Shaping an antibody interface on a DUF2158 protein

A proline, with a leucine beside it, forms the short loop between two strands of our target, a DUF2158 domain-containing protein from Pseudomonadota. Every structure and binding effect described here comes from computation, not experiment.

Target sequence: MGIRENFKVGSKVVLNSGGPVMTVKSVESTPLSVRYWCQWFAGKKLEQGQFPQDSLEPVPEAGE

Starting antibody Fv: VH: QVQLVQSGAEVKKPGSSVKVSCKSSGGSIGNVVISWVRQAPGQGLDWMGGIIPGTDEIAYAQKFQGRVTISADIFSNTAYMELNSLTSEDTAVYFCARLEFGPSGEVSYVWGQGTTVTVSS VL: QSALTQPPAVSGTPGQRVTISCSGSDSTIGDNSVNWYQQFPGTAPKLLIYSNNKRPSVVPDRFSGSKSGTSASLAISGLQSEDEAEYYCAAVDDSLQAEVFGGGTQLTVL

Predicted structure:
């Protein structure tokens, strides 16, 4: 693959391995790498974490 | 605690090449981004390119494509930038910088001291 | 001309709050994070702000960053004479697949 596409703030993503749908909160980018701060609910608890681009997949807006 | 130490100043003739080294101490360069940025006298910062040594992914600014070669040796913990076909317009201070993302999302961005390259006949 | 536009100079007096603007486009500040660097004469740049508004622990909290649309701002409160330096914004430009810097802003403390 090699073409970099940034997820936008507010986008819905999921880890390639599965798990909860997450919202992109902010983007940290360089020409060689992009990392995303994401947030999600684990039950009623709001969680957050930072993930490299290659670990994430997009989620279609209608597939929540 | 991480430091980048660059090779010394160089005086070069037009048409020649220069290779600047950037040695990291206090941390491996394997999984970090090493960038090269130059600054001509009295001017701003100009990104030249970068490398992730562990994956050997390399990017070059279009302005320098074909004249610059960026490389790294993880064993010696040293990155290199070579610029060919020098002209007086290449007179500048050349910086390397090390960007590392920590496991909790913290960012470490450390710059070398700079290497002055003067191109004159 | 830089893809990121900064005023060439700003000034203030000790104790004041000053701001430095950085204007870009959708392909720079719109879609990508903004970093800010401080540079004193004869030295390397130093990271002040990353990810638009985050501050390394060694940087005093009187430095702050913000981003709105395709523009970013660096604010310095409680201005000190030591803050006299050149300040650069930077972001990836997606159309170039490269890092771009603003032209720099010289801050003078009067």
């Amino acid at each position: 693959m090699g073409i970099r596409e940034n997820f936008k703030v507010g986008s819905k993503v999921v880890l390639n391995s599965g798990g909860p749908v997450m919202t992109v909160k902010s983007v940290e980018s360089t020409p060689l790498s992009v990392r995303y701060w994401c947030q999600w609910f684990a039950g009623k608890k709001l969680e957050q974490g930072q993930f490299p681009q290659d670990s994430l997949e997009p989620v279609p807006e209608a597939g929540e | 605690q991480v430091q980048l130490v660059q090779s010394g100043a160089e005086v070069k003739k037009p048409g020649s090449s220069v290779k600047v080294s950037c040695k990291s101490s206090g941390g491996s360069i394997g999984n970090v981004v090493i960038s090269w940025v130059r600054q001509a006298p009295g001017q701003g910062l100009d990104w030249m390119g970068g490398i992730i040594p562990g994956t050997d992914e390399i990017a070059y600014a279009q302005k320098f494509q074909g004249r610059v070669t960026i490389s790294a040796d993880i064993f010696s913990n040293t990155a290199y930038m070579e610029l060919n076909s020098l002209t007086s317009e290449d007179t500048a201070v050349y910086f390397c910088a090390r960007l590392e993302f920590g496991p909790s999302g913290e960012v470490s961005y450390v710059w070398g001291q700079g290497t002055t390259v003067t191109v004159s006949s | 001309q830089s893809a990121l536009t900064q005023p060439p100079a700003v000034s203030g007096t000790p104790g004041q709050r000053v701001t430095i603007s950085c204007s870009g486009s959708d392909s720079t500040i719109g879609d990508n994070s903004v970093n800010w660097y401080q540079q004193f004469p004869g030295t390397a740049p130093k990271l002040l702000i990353y990810s638009n508004n985050k501050r390394p622990s060694v940087v005093p909290d009187r430095f702050s960053g913000s981003k709105s649309g395709t523009s970013a701002s660096l604010a310095i409160s409680g201005l000190q004479s030591e803050d006299e330096a050149e300040y650069y914004c930077a972001a990836v430009d997606d159309s170039l697949q490269a890092e771009v810097f603003g032209g720099g802003t010289q801050l003078t403390v009067l």

Antibody residues are marked HC (heavy chain) or LC (light chain) and numbered sequentially along each chain; unmarked residues belong to the target. At the start, HC W47 and LC V92 lie against that proline, P31, while HC V33, HC I52 and HC A59 surround L32. Each variant is compared with the parent, the best design so far.

Variant 1. LC D94W/E99Q alters CDR-L3, where the aspartate grazes R4 and N6 and the glutamate rests on P31. Predicted binding is greatly improved, and this becomes the parent. LC W94 lies against R4 and forms a backbone-to-backbone hydrogen bond with G2, while LC Q99 stays on P31. The broad indole ring plausibly suits arginine's flat side chain, though the swaps are not tested separately.

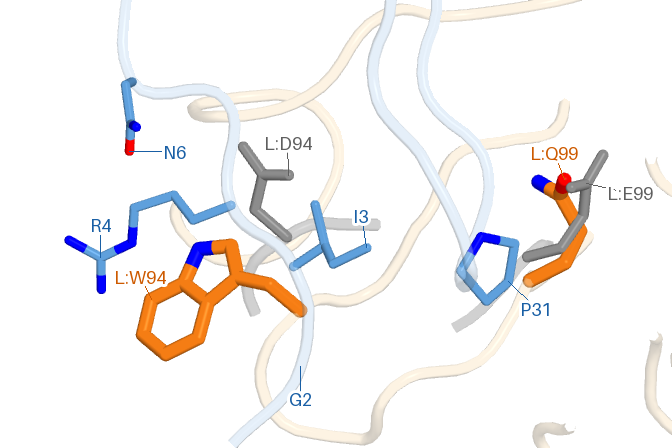
LC D94W/E99Q near target G2, R4 and P31, with old side chains gray, new ones orange and target residues blue. Throughout, dashed lines are the polar contacts of just the one model drawn; some don't hold up in repeat predictions, and the text doesn't count them.

Variant 2. HC F101M/S104R comes with LC N35D. The CDR-H3 phenylalanine contacts E28 and R35, the serine brushes W37 and Q48, and the CDR-L1 asparagine hydrogen-bonds to E28. Predicted binding is essentially unchanged, so the parent stays. HC M101 shifts to W37 and Q50, and HC R104 bonds to K25 through its backbone, perhaps offsetting LC D35's loss of the like-charged E28.

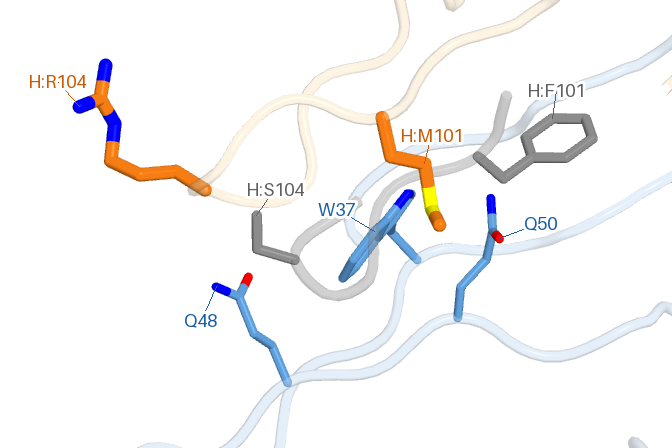
HC F101M/S104R near W37, Q48 and Q50, with the old binder laid onto the new pose.

Variant 3. LC N32L/Q97V replaces a CDR-L1 asparagine bonded to S29 and a CDR-L3 glutamine touching G2. The result is a poorer predicted binder. LC L32 leans on R4 and E5, and LC V97 keeps G2. Leucine cannot make the asparagine's hydrogen bond, and LC S33 also releases S29, which may explain the decline.

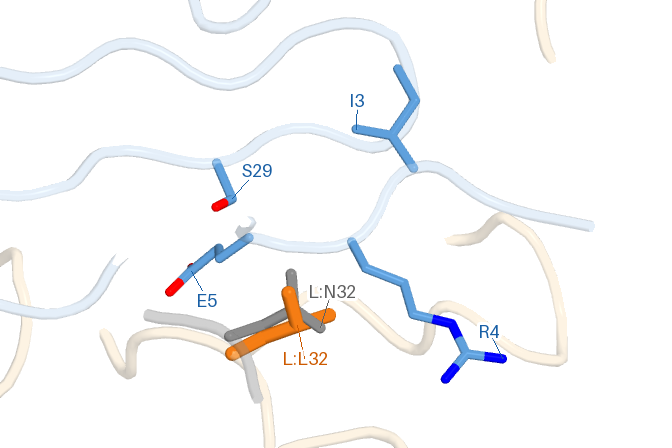
LC N32L near R4, E5 and S29.

Variant 4. HC G50L/E57Y changes two CDR-H2 residues that only skim L32. Predicted binding is sharply reduced. No reliable complex emerges, so the cause is uncertain, but larger side chains may crowd the target's loop.

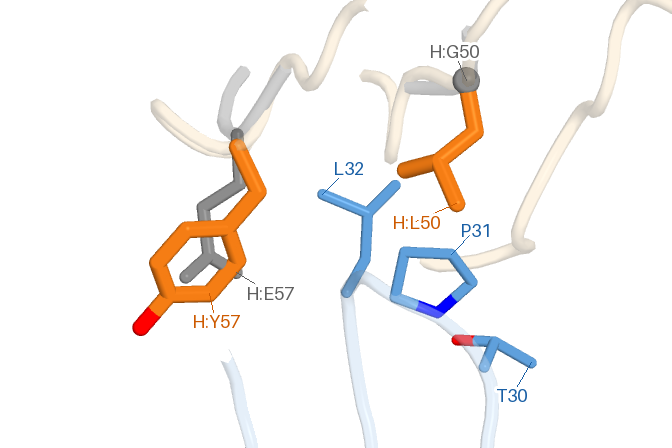
HC G50L/E57Y near T30, P31 and L32, with the variant laid onto the parent's pose.

Variant 5. HC L99R joins LC S33P. The CDR-H3 leucine lightly contacts E28 and T30, and the CDR-L1 serine hydrogen-bonds to E5 and S29. This is a much poorer predicted binder, with no dependable pose. Proline lacks both a hydroxyl and a backbone NH, so it could disrupt the bonding to E5; the arginine may also be too long.

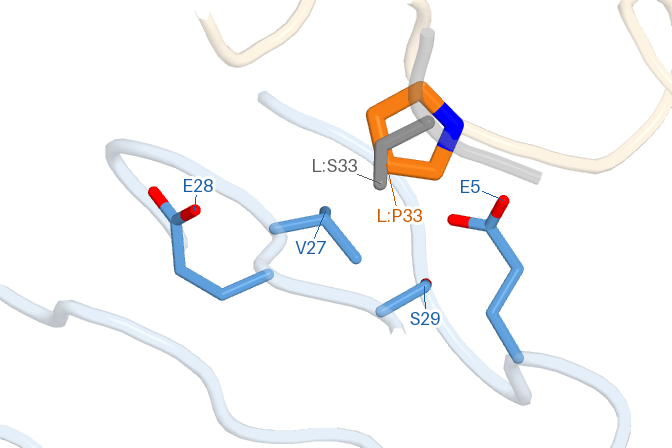
LC S33P near E5, E28 and S29.

Variant 6. HC F101W/S104N and LC S33A revisit the ring on E28 and R35, the serine near W37 and Q48, and the serine bonded to E5 and S29. Predicted binding holds about level, and the parent stands. HC W101 contacts E28 and Q50, while HC N104 remains peripheral. LC A33 keeps the backbone bond to E5, suggesting that the hydroxyl is dispensable here.

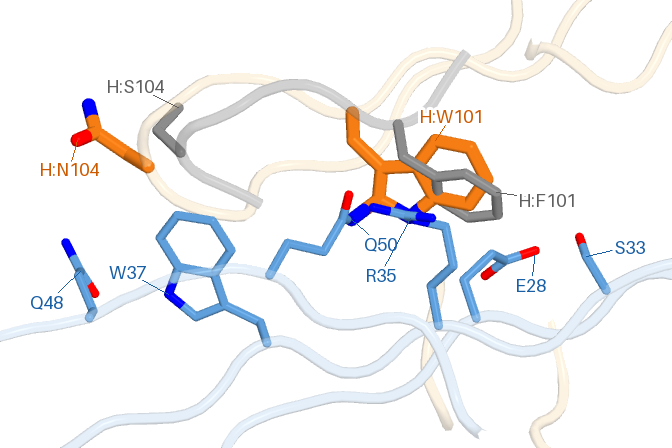
HC F101W/S104N near E28, R35, W37 and Q50.

Variant 7. HC F101Y accompanies LC W94A/A98P, changing the ring on E28 and R35, the tryptophan on G2 and R4, and an alanine at the edge of P31. Predicted binding falls steeply, and no trustworthy pose is found. Since HC 101 has tolerated other swaps, losing the tryptophan or stiffening CDR-L3 with proline seems the likelier cause.

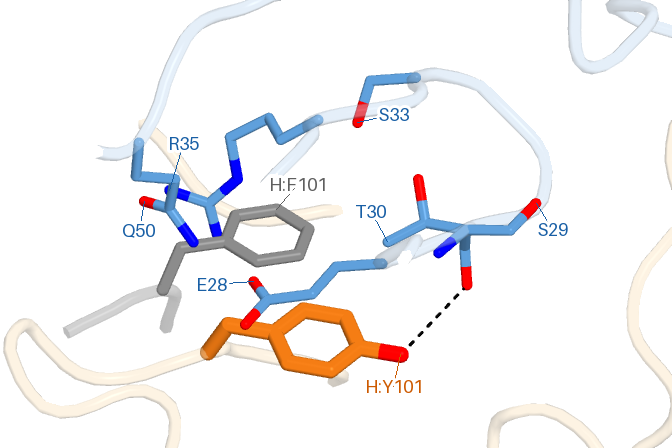
HC F101Y near E28, R35 and Q50.

Variant 8. HC L99N is combined with LC G30E/S95Y. The old residues make only glancing contact: the leucine with E28 and T30, the glycine with K8, and the serine with M1. This is a better predicted binder and the new parent. HC N99 hydrogen-bonds to E28, and HC F101 extends its contact to S26 and V27. Neither new LC residue holds the target steadily, so an amide meeting a carboxylate is the likeliest, though unproven, explanation.

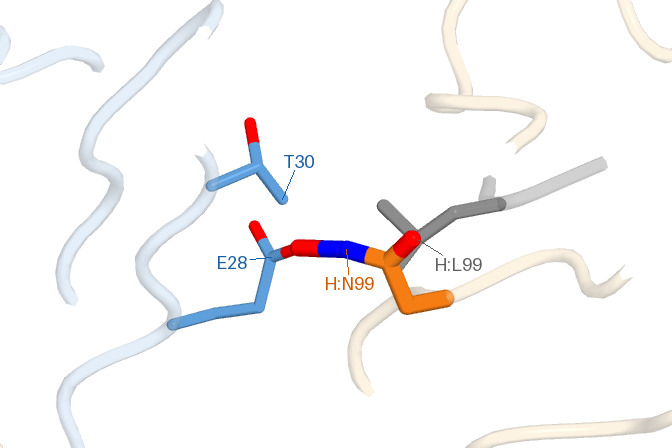
HC L99N beside E28 and T30.

Variant 9. HC E100L/P103G comes with LC Q99A. In CDR-H3, the glutamate grazes R35 and the proline W37 and Q48; the LC glutamine rests on P31. Predicted binding is greatly reduced. LC A99 still reaches P31, but HC L100 has no stable contact and HC F101 leaves S26, V27 and Y36. Trading rigid proline for flexible glycine may loosen the loop.

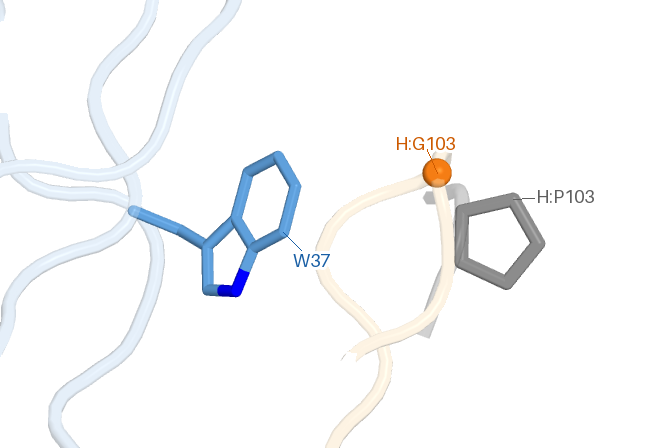
HC P103G beside W37.

Variant 10. HC P103M and LC S51H replace that same proline and a CDR-L2 serine bonded to the V27 backbone. The variant is a far poorer predicted binder. HC M103 finds no lasting partner, and LC H51 presses on V9 and V27 without the hydrogen bond. Either that lost bond or altered CDR-H3 shape could be responsible.

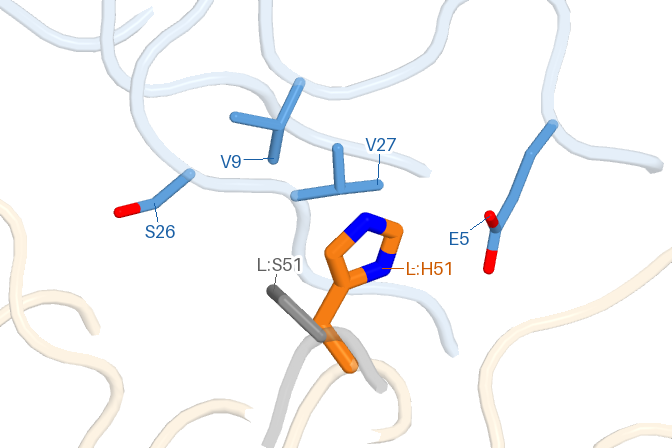
LC S51H near V9, S26 and V27.

Variant 11. HC N99Q and LC N32K lengthen two asparagines, bonded respectively to E28 and the E5 backbone. Predicted binding drops heavily. LC K32 gains a salt bridge with E5 and hydrogen bonds to S29 and the I3 backbone, yet HC Q99 loses E28 and HC F101 slips off S26, V27 and R35. The longer amide may fit poorly, or the lysine may shift the pose.

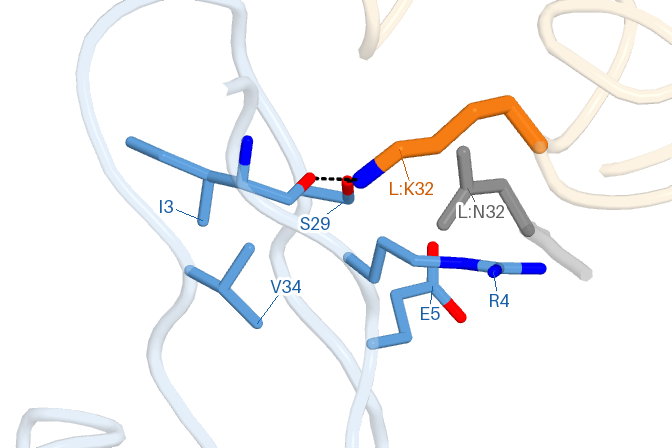
LC N32K near I3, E5 and S29.

Variant 12. HC G105N pairs with LC S33G. The CDR-H3 glycine bonds to S26 through its backbone, and the serine bonds to E5. Predicted binding is much reduced. LC G33 retains its backbone bond, but HC N105 loses S26 and HC F101 withdraws from S26, V27 and Y36. Because alanine was tolerated at LC 33, suspicion falls on HC 105, which may need glycine's small size.

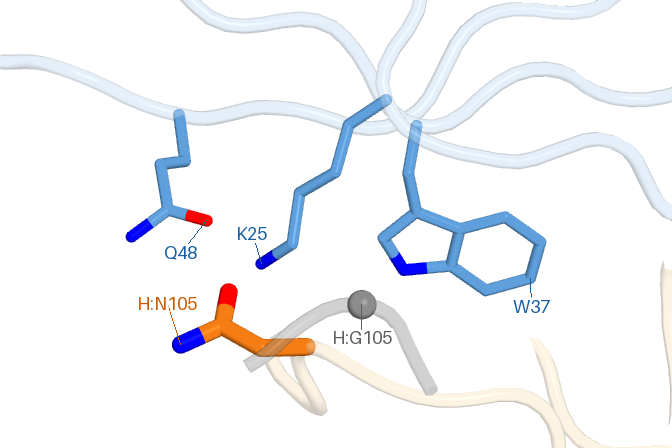
HC G105N near K25, W37 and Q48.

Variant 13. HC S104I and LC S51N replace two serines, the first bonded through its backbone to K25, the second bonded to the V27 backbone. Predicted binding is improved, making this the parent. Both bonds survive, and LC N51 also nestles against V9, S26 and V27. Unlike histidine, asparagine seems to fill this space while keeping the bond, although the isoleucine may contribute.

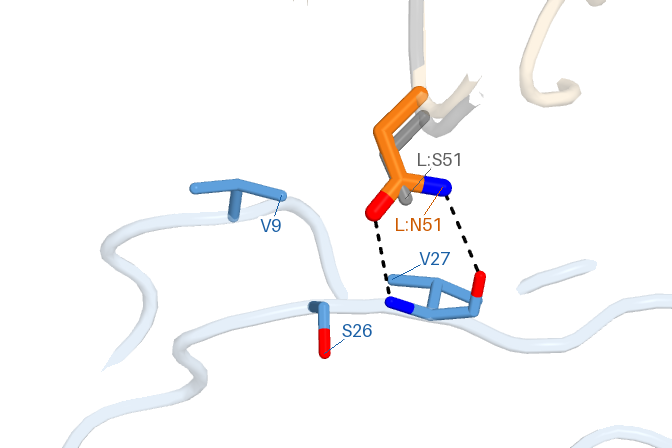
LC S51N near V9, S26 and V27.

Variant 14. HC E57N/V107I changes a glutamate skimming L32 and a CDR-H3 valine against E28. Predicted binding is about the same, and the parent is kept. HC N57 contacts L32 and bonds to its backbone, and HC I107 stays on E28. Lost contacts, HC N99 with T30 and LC N51 with S26, may cancel the gain.

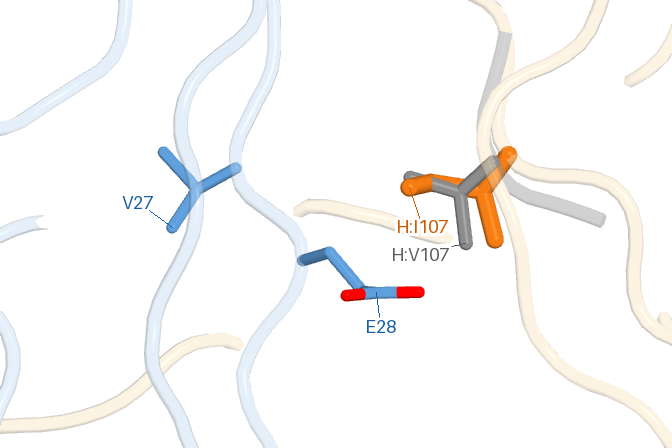
HC V107I beside V27 and E28.

Variant 15. HC F101N and LC N32S remove the ring spanning S26 to E28, R35 to W37 and Q50, and the asparagine holding E5. Predicted binding is roughly unchanged, so neither swap is kept. Both new residues make only faint contact. Hydrogen bonds from HC N99 to E28 and LC Q97 to the P31 backbone may compensate, but the contacts do not fully explain this tolerance.

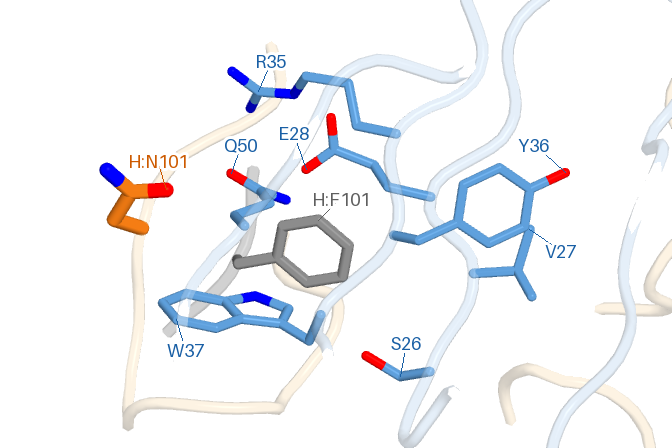
HC F101N near E28, R35, W37 and Q50.

Variant 16. HC G50R/I51L alters neighboring CDR-H2 residues on the fringe of L32. This is a much poorer predicted binder, lacking a credible pose. Both bulky replacements of HC G50 now share this outcome, suggesting little room there, though each came with another swap.

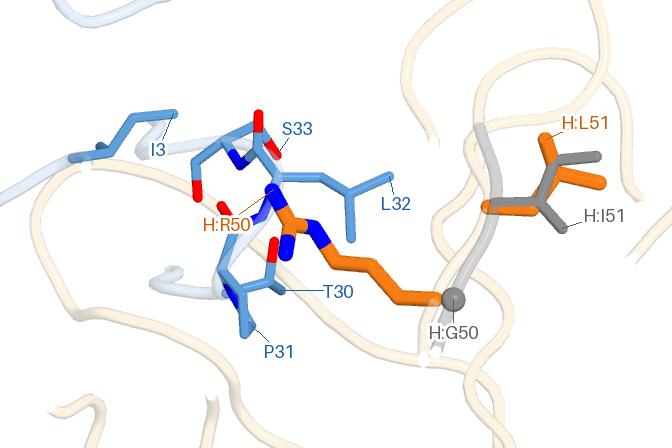
HC G50R/I51L near T30, P31 and L32, with the variant laid onto the parent's pose.

Variant 17. HC I52L/A59I changes two CDR-H2 residues resting on L32. Predicted binding is comparable, and the parent remains. HC L52 eases away while HC I59 covers both P31 and L32, apparently just redistributing the nonpolar contact.

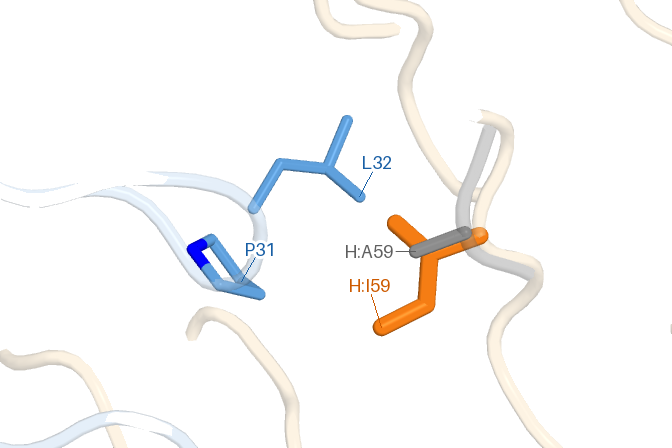
HC A59I beside P31 and L32.

The best design is variant 13, carrying HC L99N/S104I and LC G30E/S51N/D94W/S95Y/E99Q. It is a far better predicted binder than the start, with a confidently modelled interface.

Final sequence: VH: QVQLVQSGAEVKKPGSSVKVSCKSSGGSIGNVVISWVRQAPGQGLDWMGGIIPGTDEIAYAQKFQGRVTISADIFSNTAYMELNSLTSEDTAVYFCARNEFGPIGEVSYVWGQGTTVTVSS VL: QSALTQPPAVSGTPGQRVTISCSGSDSTIEDNSVNWYQQFPGTAPKLLIYNNNKRPSVVPDRFSGSKSGTSASLAISGLQSEDEAEYYCAAVDWYLQAQVFGGGTQLTVL

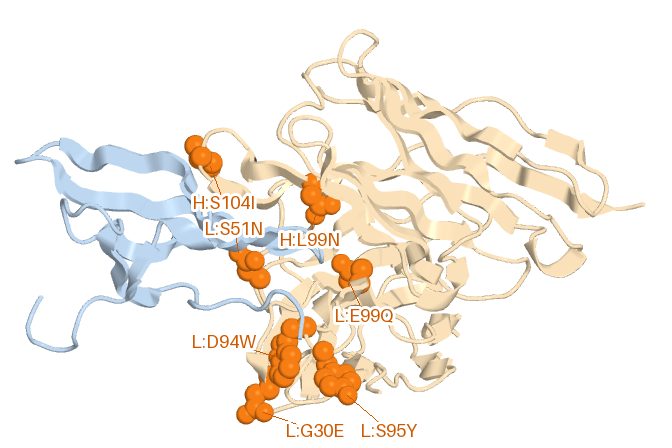
The final complex, with the target pale blue, the binder pale orange and side chains that differ from the start as orange spheres.

For this target, the predictions favor covering P31 and L32 with largely nonpolar side chains from HC W47, HC I52, HC A59 and LC V92. At the target's N-terminus, they favor a broad aromatic at LC 94 against R4 and a backbone bond from LC 33 to E5. Along the strand from K25 to T30, they favor short amides, HC N99 beside E28 and LC N51 at V27, with backbone bonds from HC 104 and HC G105. HC F101 covers much of the site, yet tolerates quite different side chains.

The predictions argue against bulk at HC 50, replacing HC P103 or HC G105, long side chains at HC 99, leucine or lysine at LC 32, proline at LC 33 and histidine at LC 51. Because swaps always came in groups, each preference remains an inference.